The target was a PE domain-containing protein from Amycolatopsis.

Target sequence: MAGGYTFDADAMADRIRQLEDVRNRIRDQHQVLGKRSWIEPPSNDDPAKAQVKATLVSIAIAAGHNLAMYQYADAYLGKLYEAAGRYGAQEESTGALFEK

Starting binder: DYEELYDQVAATKKIVKKLLKEVEAEEARLAKIDDKNDPILKLAKKIVKGERKYLKAMIKGLDSRLDIIEANMAAEAANN

Co-folded model of the target and the binder:
């Protein structure tokens, strides 16, 4: 079965582009938000301090999930490029932005 | 002191709300596309959902920080 006619190279390229867009959005969000360095509480003795701490933990957990999804999507895209017969289609230069 | 911190947190919240709006729009667009037998689209939808949850959690955290800062500003006004 030739791979060139199943809802076709155009449909595959469109799906790859959609996944690239989401992967890149995570990268861009991380870059923008990293500049705010907001992970530390601003004060030490106020109402709702426990609520702030619990929410910061929740944010840290969600950020970890975002990084894992970025890494998974990037690896998945690599497999899609090879399956589509695209040699040299390696674009994974910005993954280091999630390094801590 | 607290006024500068308030401005910093409020500016960050504004940025996060803009990002959330963009992610929610993308999530709505993707939800209209049938993903039967389409693991690429299913993955894209999963990622966007995770992005939305992350940004919503950030907004809740920023709101909690603004509440604390406002309380500190009120306490300072009552003192001096």
């Amino acid at each position: 079965m030739a791979g060139g006619y199943t809802f076709d190279a155009d449909a595959m390229a469109d799906r790859i582009r959609q996944l690239e867009d989401v992967r890149n959005r995570i990268r861009d969000q991380h870059q923008v938000l990293g500049k705010r360095s907001w992970i530390e509480p601003p004060s030490n003795d106020d109402p709702a301090k426990a609520q702030v701490k619990a929410t910061l933990v929740s944010i840290a957990i969600a950020a970890g999930h975002n990084l894992a999804m970025y890494q998974y999507a990037d690896a998945y895209l690599g497999k899609l490029y090879e399956a589509a017969g695209r040699y040299g289609a390696q674009e994974e230069s910005t993954g280091a932005l999630f390094e801590k | 002191d607290y006024e500068e911190l308030y401005d910093q947190v409020a500016a960050t919240k504004k940025i996060v709300k803009k990002l959330l709006k963009e992610v929610e729009a993308e999530e709505a667009r993707l939800a209209k596309i049938d993903d039967k037998n389409d693991p690429i689209l299913k993955l894209a939808k999963k990622i966007v959902k995770g992005e939305r949850k992350y940004l919503k959690a950030m907004i809740k955290g920023l709101d909690s920080r603004l509440d604390i800062i406002e309380a500190n500003m009120a306490a300072e006004a009552a003192n001096n």

All structures and effects on binding described here were predictions, not measurements.

The first variant, E26W/I33L/R65V, was predicted to impair binding severely, so the starting design remained the incumbent. No reliable pose emerged. The binder's Glu26 had formed a salt bridge with target Arg25, whereas its Ile33 and Arg65 had made little contact. Losing that charge pair was a plausible cause, though it was not tested alone.

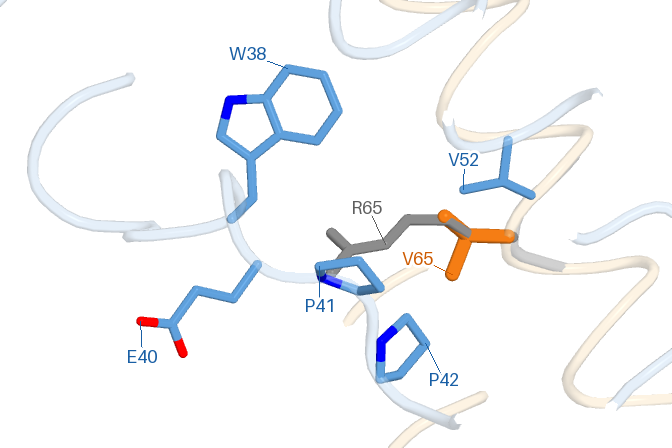
R65V laid onto the earlier pose, with the old side chain gray, the new one orange, and target residues including Trp38, Glu40 and Val52 blue. Only one of the repeated predictions is pictured each time, with dashes for its possible hydrogen bonds; the description keeps to bonds found in a majority of the models.

Q8Y outperformed the starting design in silico and became the incumbent. The binder's Tyr8 kept the backbone hydrogen bond to target Arg36, added a bond to that residue's backbone, and packed against target Arg36, Ile39 and Thr55. The ring probably helped by covering surface that glutamine had left open.

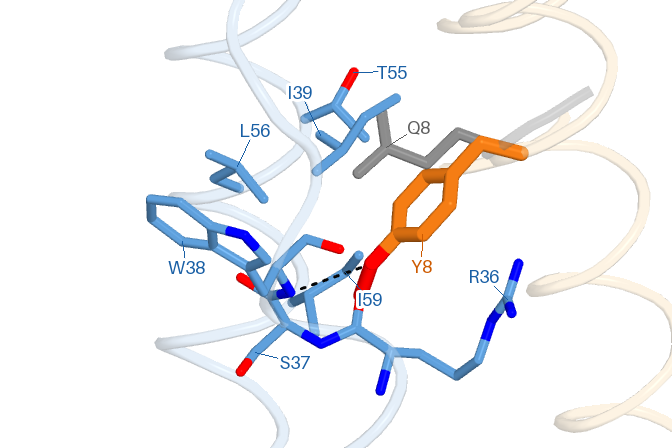
Q8Y near target Arg36, Ile39 and Thr55, with the old binder laid onto the new pose.

L19Q/L43F was predicted to improve binding greatly, and both changes were carried forward. The binder's Gln19 gave up leucine's contact with target Leu33 but gained a hydrogen bond to the backbone of target Gln29. Its Phe43 retained target Tyr72 and Tyr76 and also reached Leu19 and Ala73, a hydrophobic patch suited to a ring. Either change could have driven the gain.

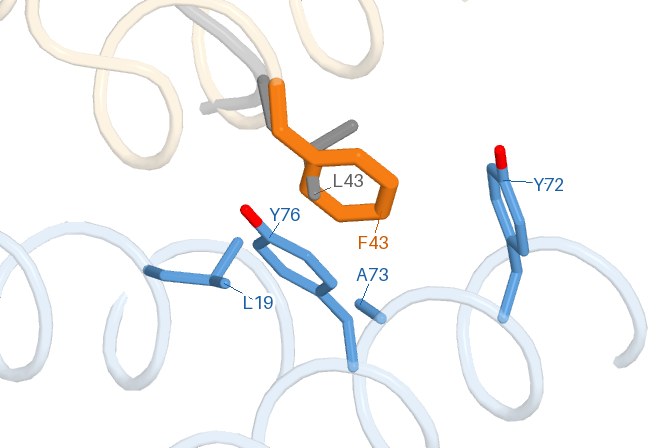
L43F among target Leu19, Tyr72, Ala73 and Tyr76.

I15Y/Q19N underperformed the incumbent by a wide margin in silico. Binder position 15 shifted its contact from target Arg36 to Val32. The binder's Asn19, one carbon shorter than glutamine, still touched target Gln29 but lost both hydrogen bonds to it, suggesting that the amide's reach mattered.

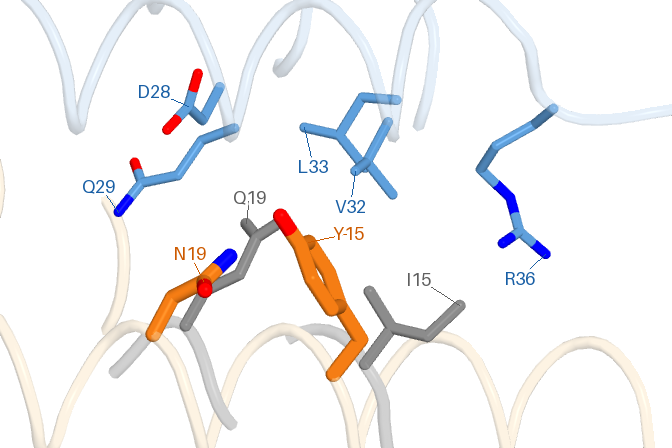
I15Y/Q19N beside target Gln29, Val32 and Arg36.

Q19R/I33M/F43L was predicted to impair binding sharply. The binder's Arg19 lost the hydrogen bonds to target Gln29 and lay against the similarly charged target Arg25. Its Leu43 no longer reached target Ala73, while Met33 preserved the contact with target Gln18. Both recently adopted residues were replaced at once, so their contributions stayed entangled.

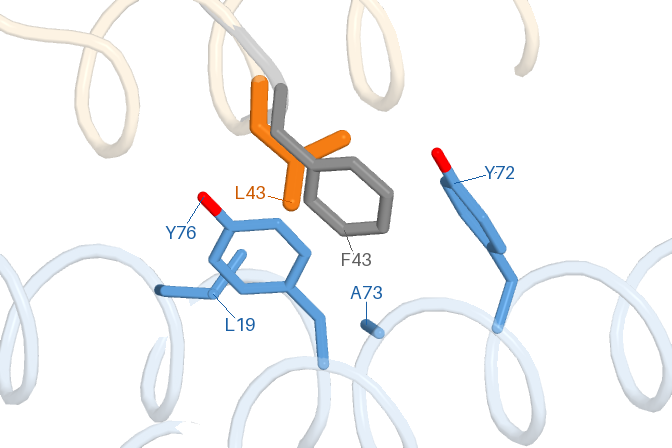
F43L facing target Leu19, Tyr72, Ala73 and Tyr76.

With L30Q/A44F, the design underperformed badly in silico. The binder's Phe44 reached target Leu19, Val22, Ala73 and Tyr76, far more than alanine had, but its Gln30 lost leucine's packing on target Gln18, and other binder contacts with target Gln18 and Arg25 disappeared. A second ring beside binder Phe43 may have crowded the site.

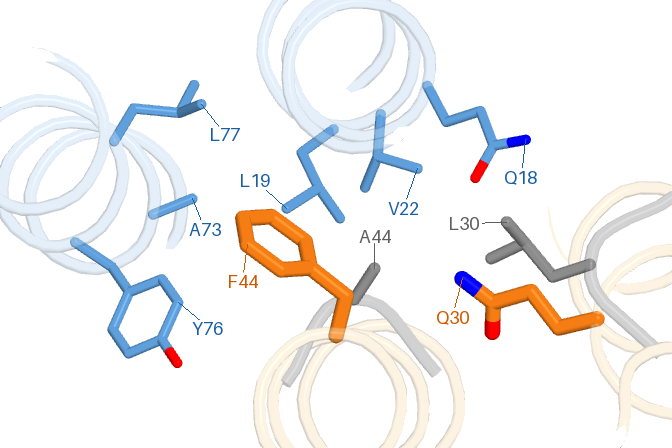
L30Q/A44F near target Gln18, Leu19, Val22 and Tyr76.

E26D/R29S left predicted binding essentially unchanged and was not kept. The binder's shorter Asp26 lost contact with target Val22 but held the salt bridge to Arg25, while its Ser29 dropped a hydrogen bond to target Gln18. That bond seemed dispensable, and either acid appeared adequate at binder position 26.

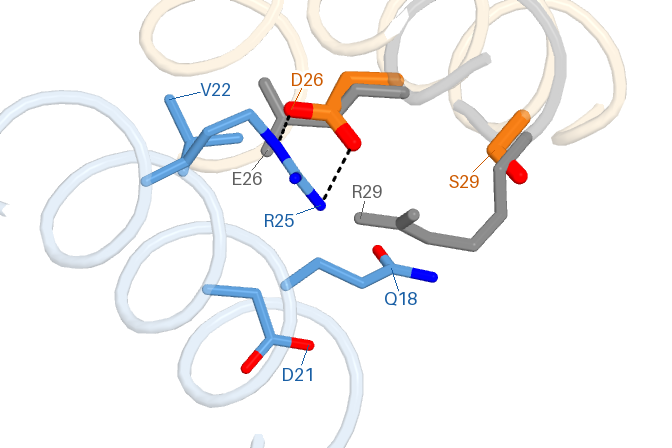
E26D/R29S opposite target Gln18, Val22 and Arg25.

I15D/I40M/E51D was predicted to impair binding heavily, and the binder could not be placed with confidence. Its Ile15 had rested on target Arg36, and its Ile40 on target Arg15, Leu19 and Leu80, while Glu51 had only grazed the target. Disturbing two hydrophobic contacts was one possible explanation.

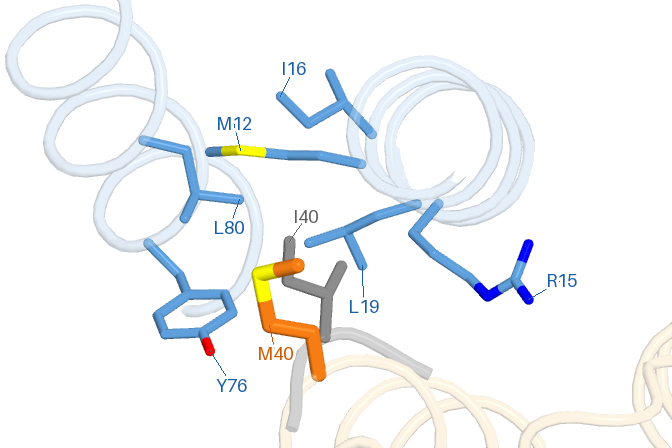
I40M laid onto the earlier pose, near target Arg15, Leu19 and Leu80.

In silico, Y8Q/Y54L underperformed the incumbent. The binder's Gln8 kept target Ile39 and bonded to the backbone of target Glu40, but lost Arg36, Thr55 and Ile59. Its Leu54 still packed on target Ala62 and His65, without tyrosine's hydrogen bond. The result fitted the earlier benefit of Q8Y, although Y54L may have contributed.

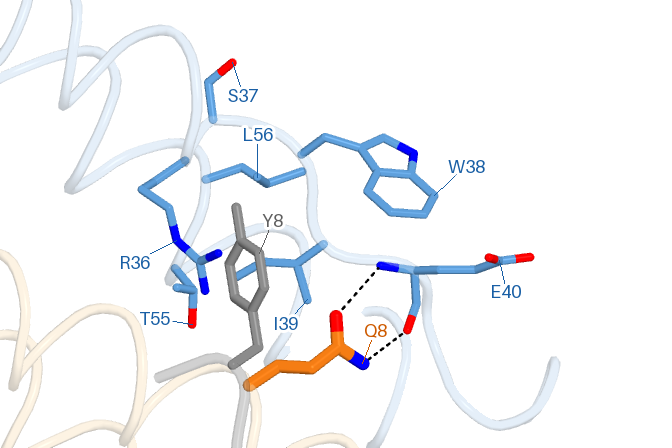
Y8Q beside target Arg36, Ile39, Glu40 and Thr55.

L5W/I40E was predicted to impair binding. The binder's Trp5 traded target Pro42 and Gln51 for Thr55. Its Glu40 exchanged target Leu19 for Tyr76 and formed no salt bridge with neighboring target Arg15, so it may have brought an uncompensated charge to a largely hydrophobic patch.

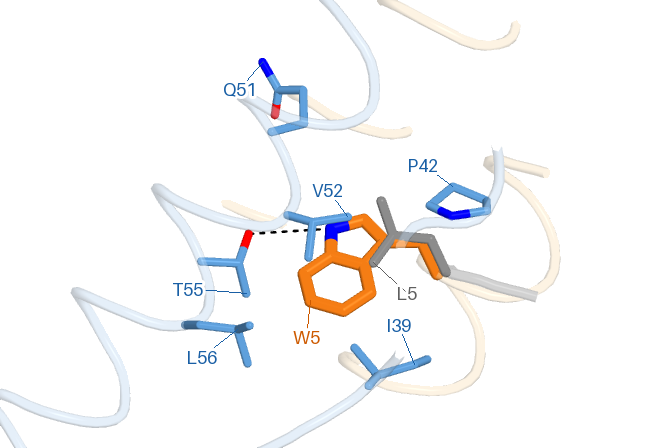
L5W near target Ile39, Pro42, Val52 and Thr55.

Y8H/V16A also underperformed in silico. The binder's His8 kept tyrosine's hydrogen bonds to target Arg36 and added another, but no longer reached target Thr55 or Ile59. Extra hydrogen bonding apparently could not replace packing. Binder position 16 made no consistent target contact in either form, though alanine there might have affected the fold.

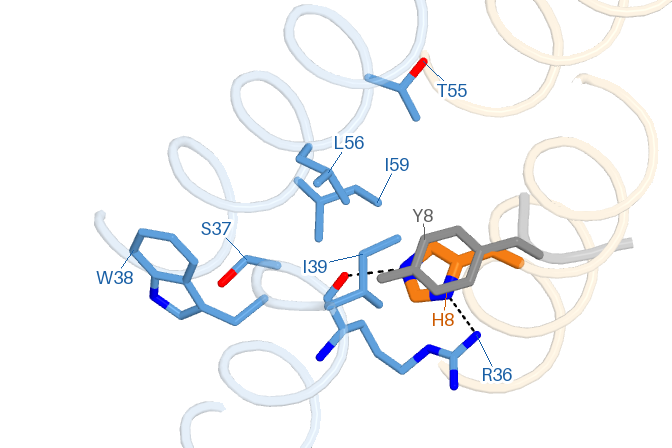
Y8H alongside target Arg36, Ile39, Thr55 and Ile59.

On its own, Y8S was predicted to impair binding. The binder's Ser8 retained only the backbone hydrogen bond to target Arg36, losing all packing on target Arg36, Ile39, Thr55 and Ile59. This isolated the value of the tyrosine side chain, for which a small hydroxyl-bearing one was no substitute.

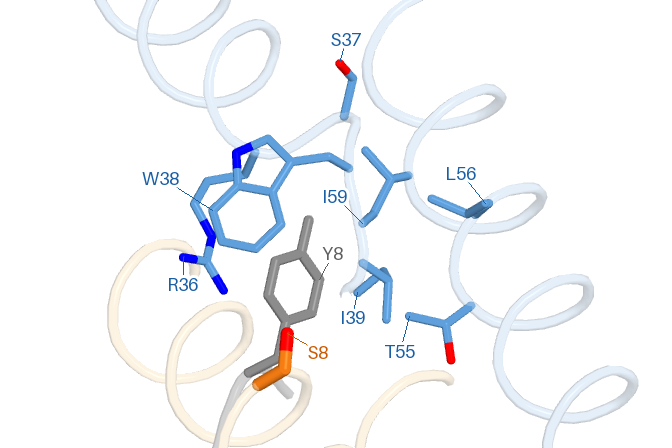
Y8S with target Arg36, Ile39, Thr55 and Ile59.

Y2K/L5A/Y54F outperformed the incumbent in silico and replaced it. The binder's Lys2 exchanged contacts with target Pro42 and Ala48 for a salt bridge to Asp46 in a target loop. Its Ala5 surrendered most of leucine's packing, while Phe54 lost a hydrogen bond to the backbone of target Ala62 but added target Ile61 to its contacts. The new charge pair and ring packing may have outweighed the losses, though no change was isolated.

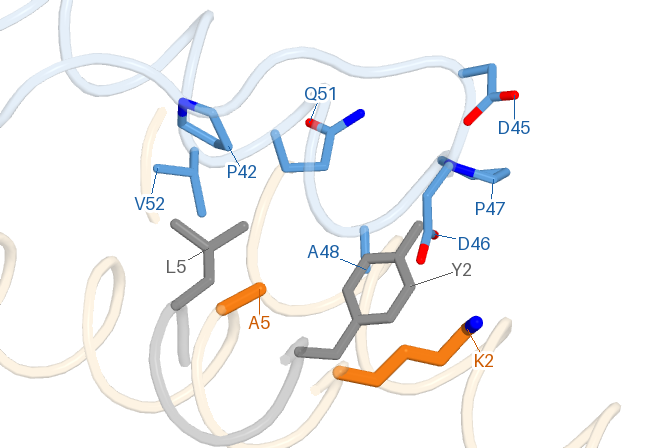
Y2K/L5A near target Pro42, Asp46, Ala48 and Val52.

D35A/I40K/I69V was predicted to impair binding greatly, and the binder adopted a different pose. Its Ala35 lost the salt bridge to target Arg15, and its Val69 left target Ala48 and Gln51. Binder Lys40 sat by target Tyr87 and Glu91, away from isoleucine's former patch. Removing an acid and adding a positive charge near target Arg15 plausibly disfavored the earlier arrangement.

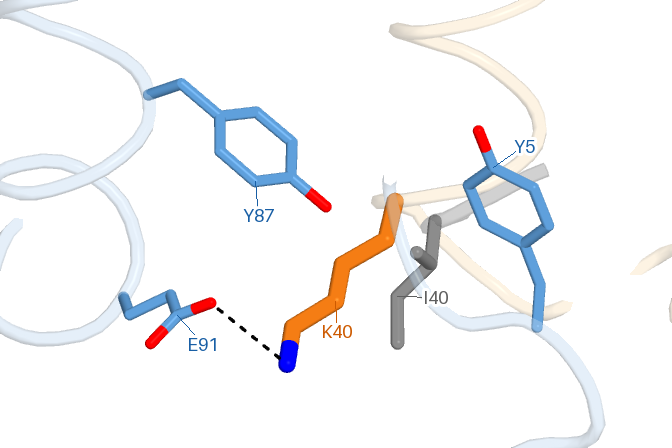
I40K near target Tyr5, Tyr87 and Glu91, with the old binder laid onto the new pose.

A5Y/D35E roughly matched the incumbent in silico and was not adopted. The binder's Tyr5 gained packing on target Ala48, Lys49 and Val52, but its Glu35 lost the salt bridge to target Arg15 despite keeping the charge. The effects may have cancelled, or both may have been small.

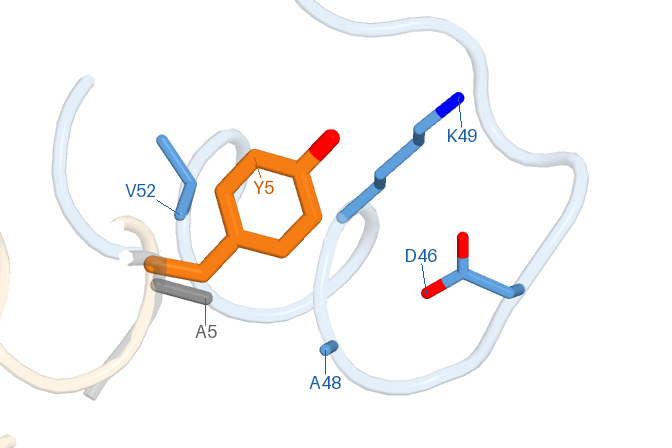
A5Y beside target Asp46, Ala48, Lys49 and Val52.

The single change Q19Y was predicted to impair binding drastically and yielded no trustworthy pose. The binder's Gln19 had packed against target Gln29 and made two hydrogen bonds with it. A bulky, rigid ring probably could not reproduce that close polar fit.

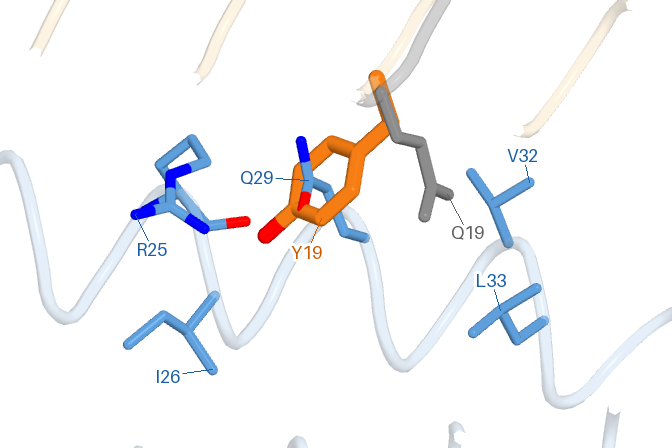
Q19Y laid onto the earlier pose, near target Arg25, Gln29 and Leu33.

Predicted binding stayed about level with A5I/R65K/I69V, so the incumbent stood. The binder's Ile5 packed on target Trp38, Ala48, Lys49 and Val52, and its Val69 kept isoleucine's contacts. Its Lys65 lost a hydrogen bond to target Ser58 but touched Thr55. Again, added packing at binder position 5 came with no net gain.

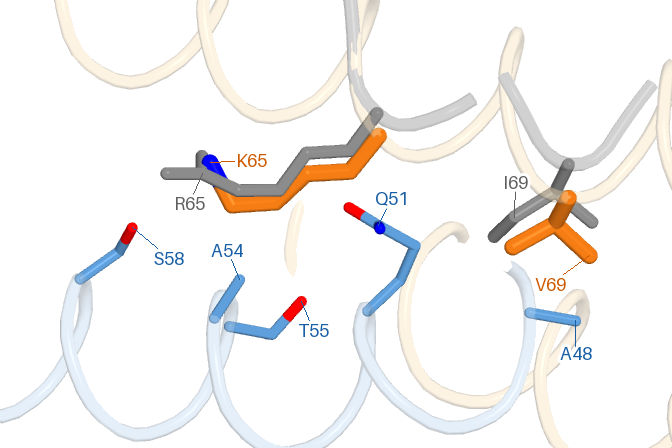
R65K/I69V facing target Ala48, Gln51, Ala54 and Ser58.

F54M/M58R underperformed severely in silico, with no dependable placement on the target. The binder's Phe54 had covered target Ile61, Ala62 and His65, and its Met58 had lain on target Ser58, Ile59 and Ala62. This mostly nonpolar stretch probably suited neither the lost ring nor the added charge.

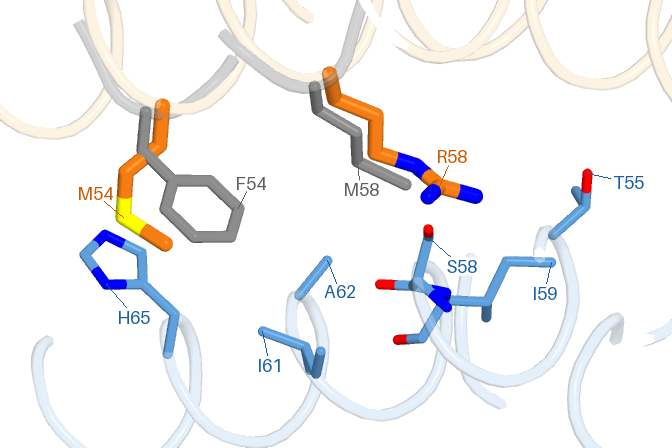
F54M/M58R laid onto the earlier pose, along target Ile59, Ile61, Ala62 and His65.

T12S/E22S/L62K was predicted to impair binding strongly. The binder's Ser12 kept its hydrogen bond to target Arg36, but both it and Lys62 lost contact with target Thr55. Binder Ser22 no longer bonded to target Gln29. Several modest losses may have added up.

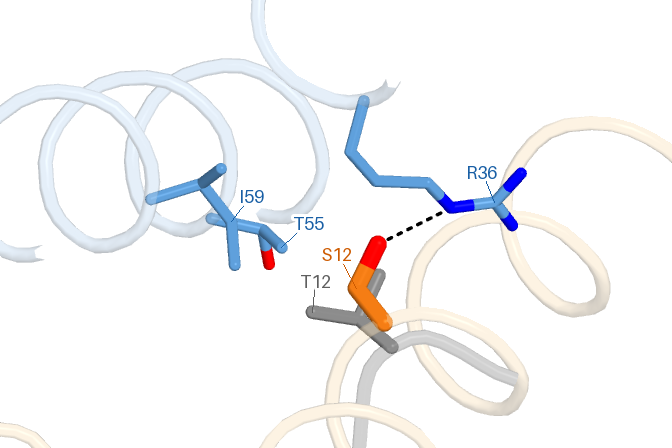
T12S near target Arg36, Thr55 and Ile59.

The best design overall carried Y2K/L5A/Q8Y/L19Q/L43F/Y54F. It far outperformed the starting design in silico and had a confidently predicted interface.

Final binder: DKEEAYDYVAATKKIVKKQLKEVEAEEARLAKIDDKNDPILKFAKKIVKGERKFLKAMIKGLDSRLDIIEANMAAEAANN

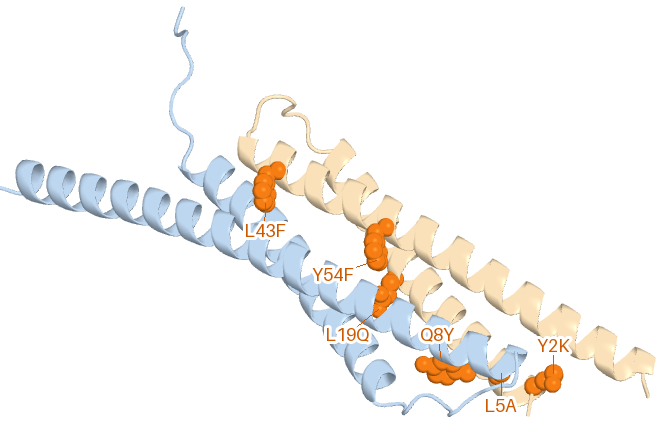
The whole final complex, with the target pale blue, the binder pale orange, and side chains that differ from the start as orange spheres.

The predictions favored a binder that combined aromatic packing with closely fitted polar contacts. The clearest preferences, supported by single changes, were tyrosine at binder position 8, against target Arg36 and Thr55, and glutamine at position 19, bonded to target Gln29. Grouped changes suggested phenylalanine at binder position 43 for the target's Tyr72 and Tyr76 patch, isoleucine at 40 for target Leu19 and Leu80, and a ring at 54 with nonpolar residues at 58 and 62 along the target helix from Thr55 to His65. They also pointed to complementary charges: acids at binder positions 26 and 35 for target Arg25 and Arg15, and lysine at 2 for target Asp46.

Binder position 5 tolerated several sizes. Predicted binding suffered in variants that shrank binder Tyr8, replaced Gln19 or Ile15, put bulk at position 44, or introduced charge at 40, 58 or 62.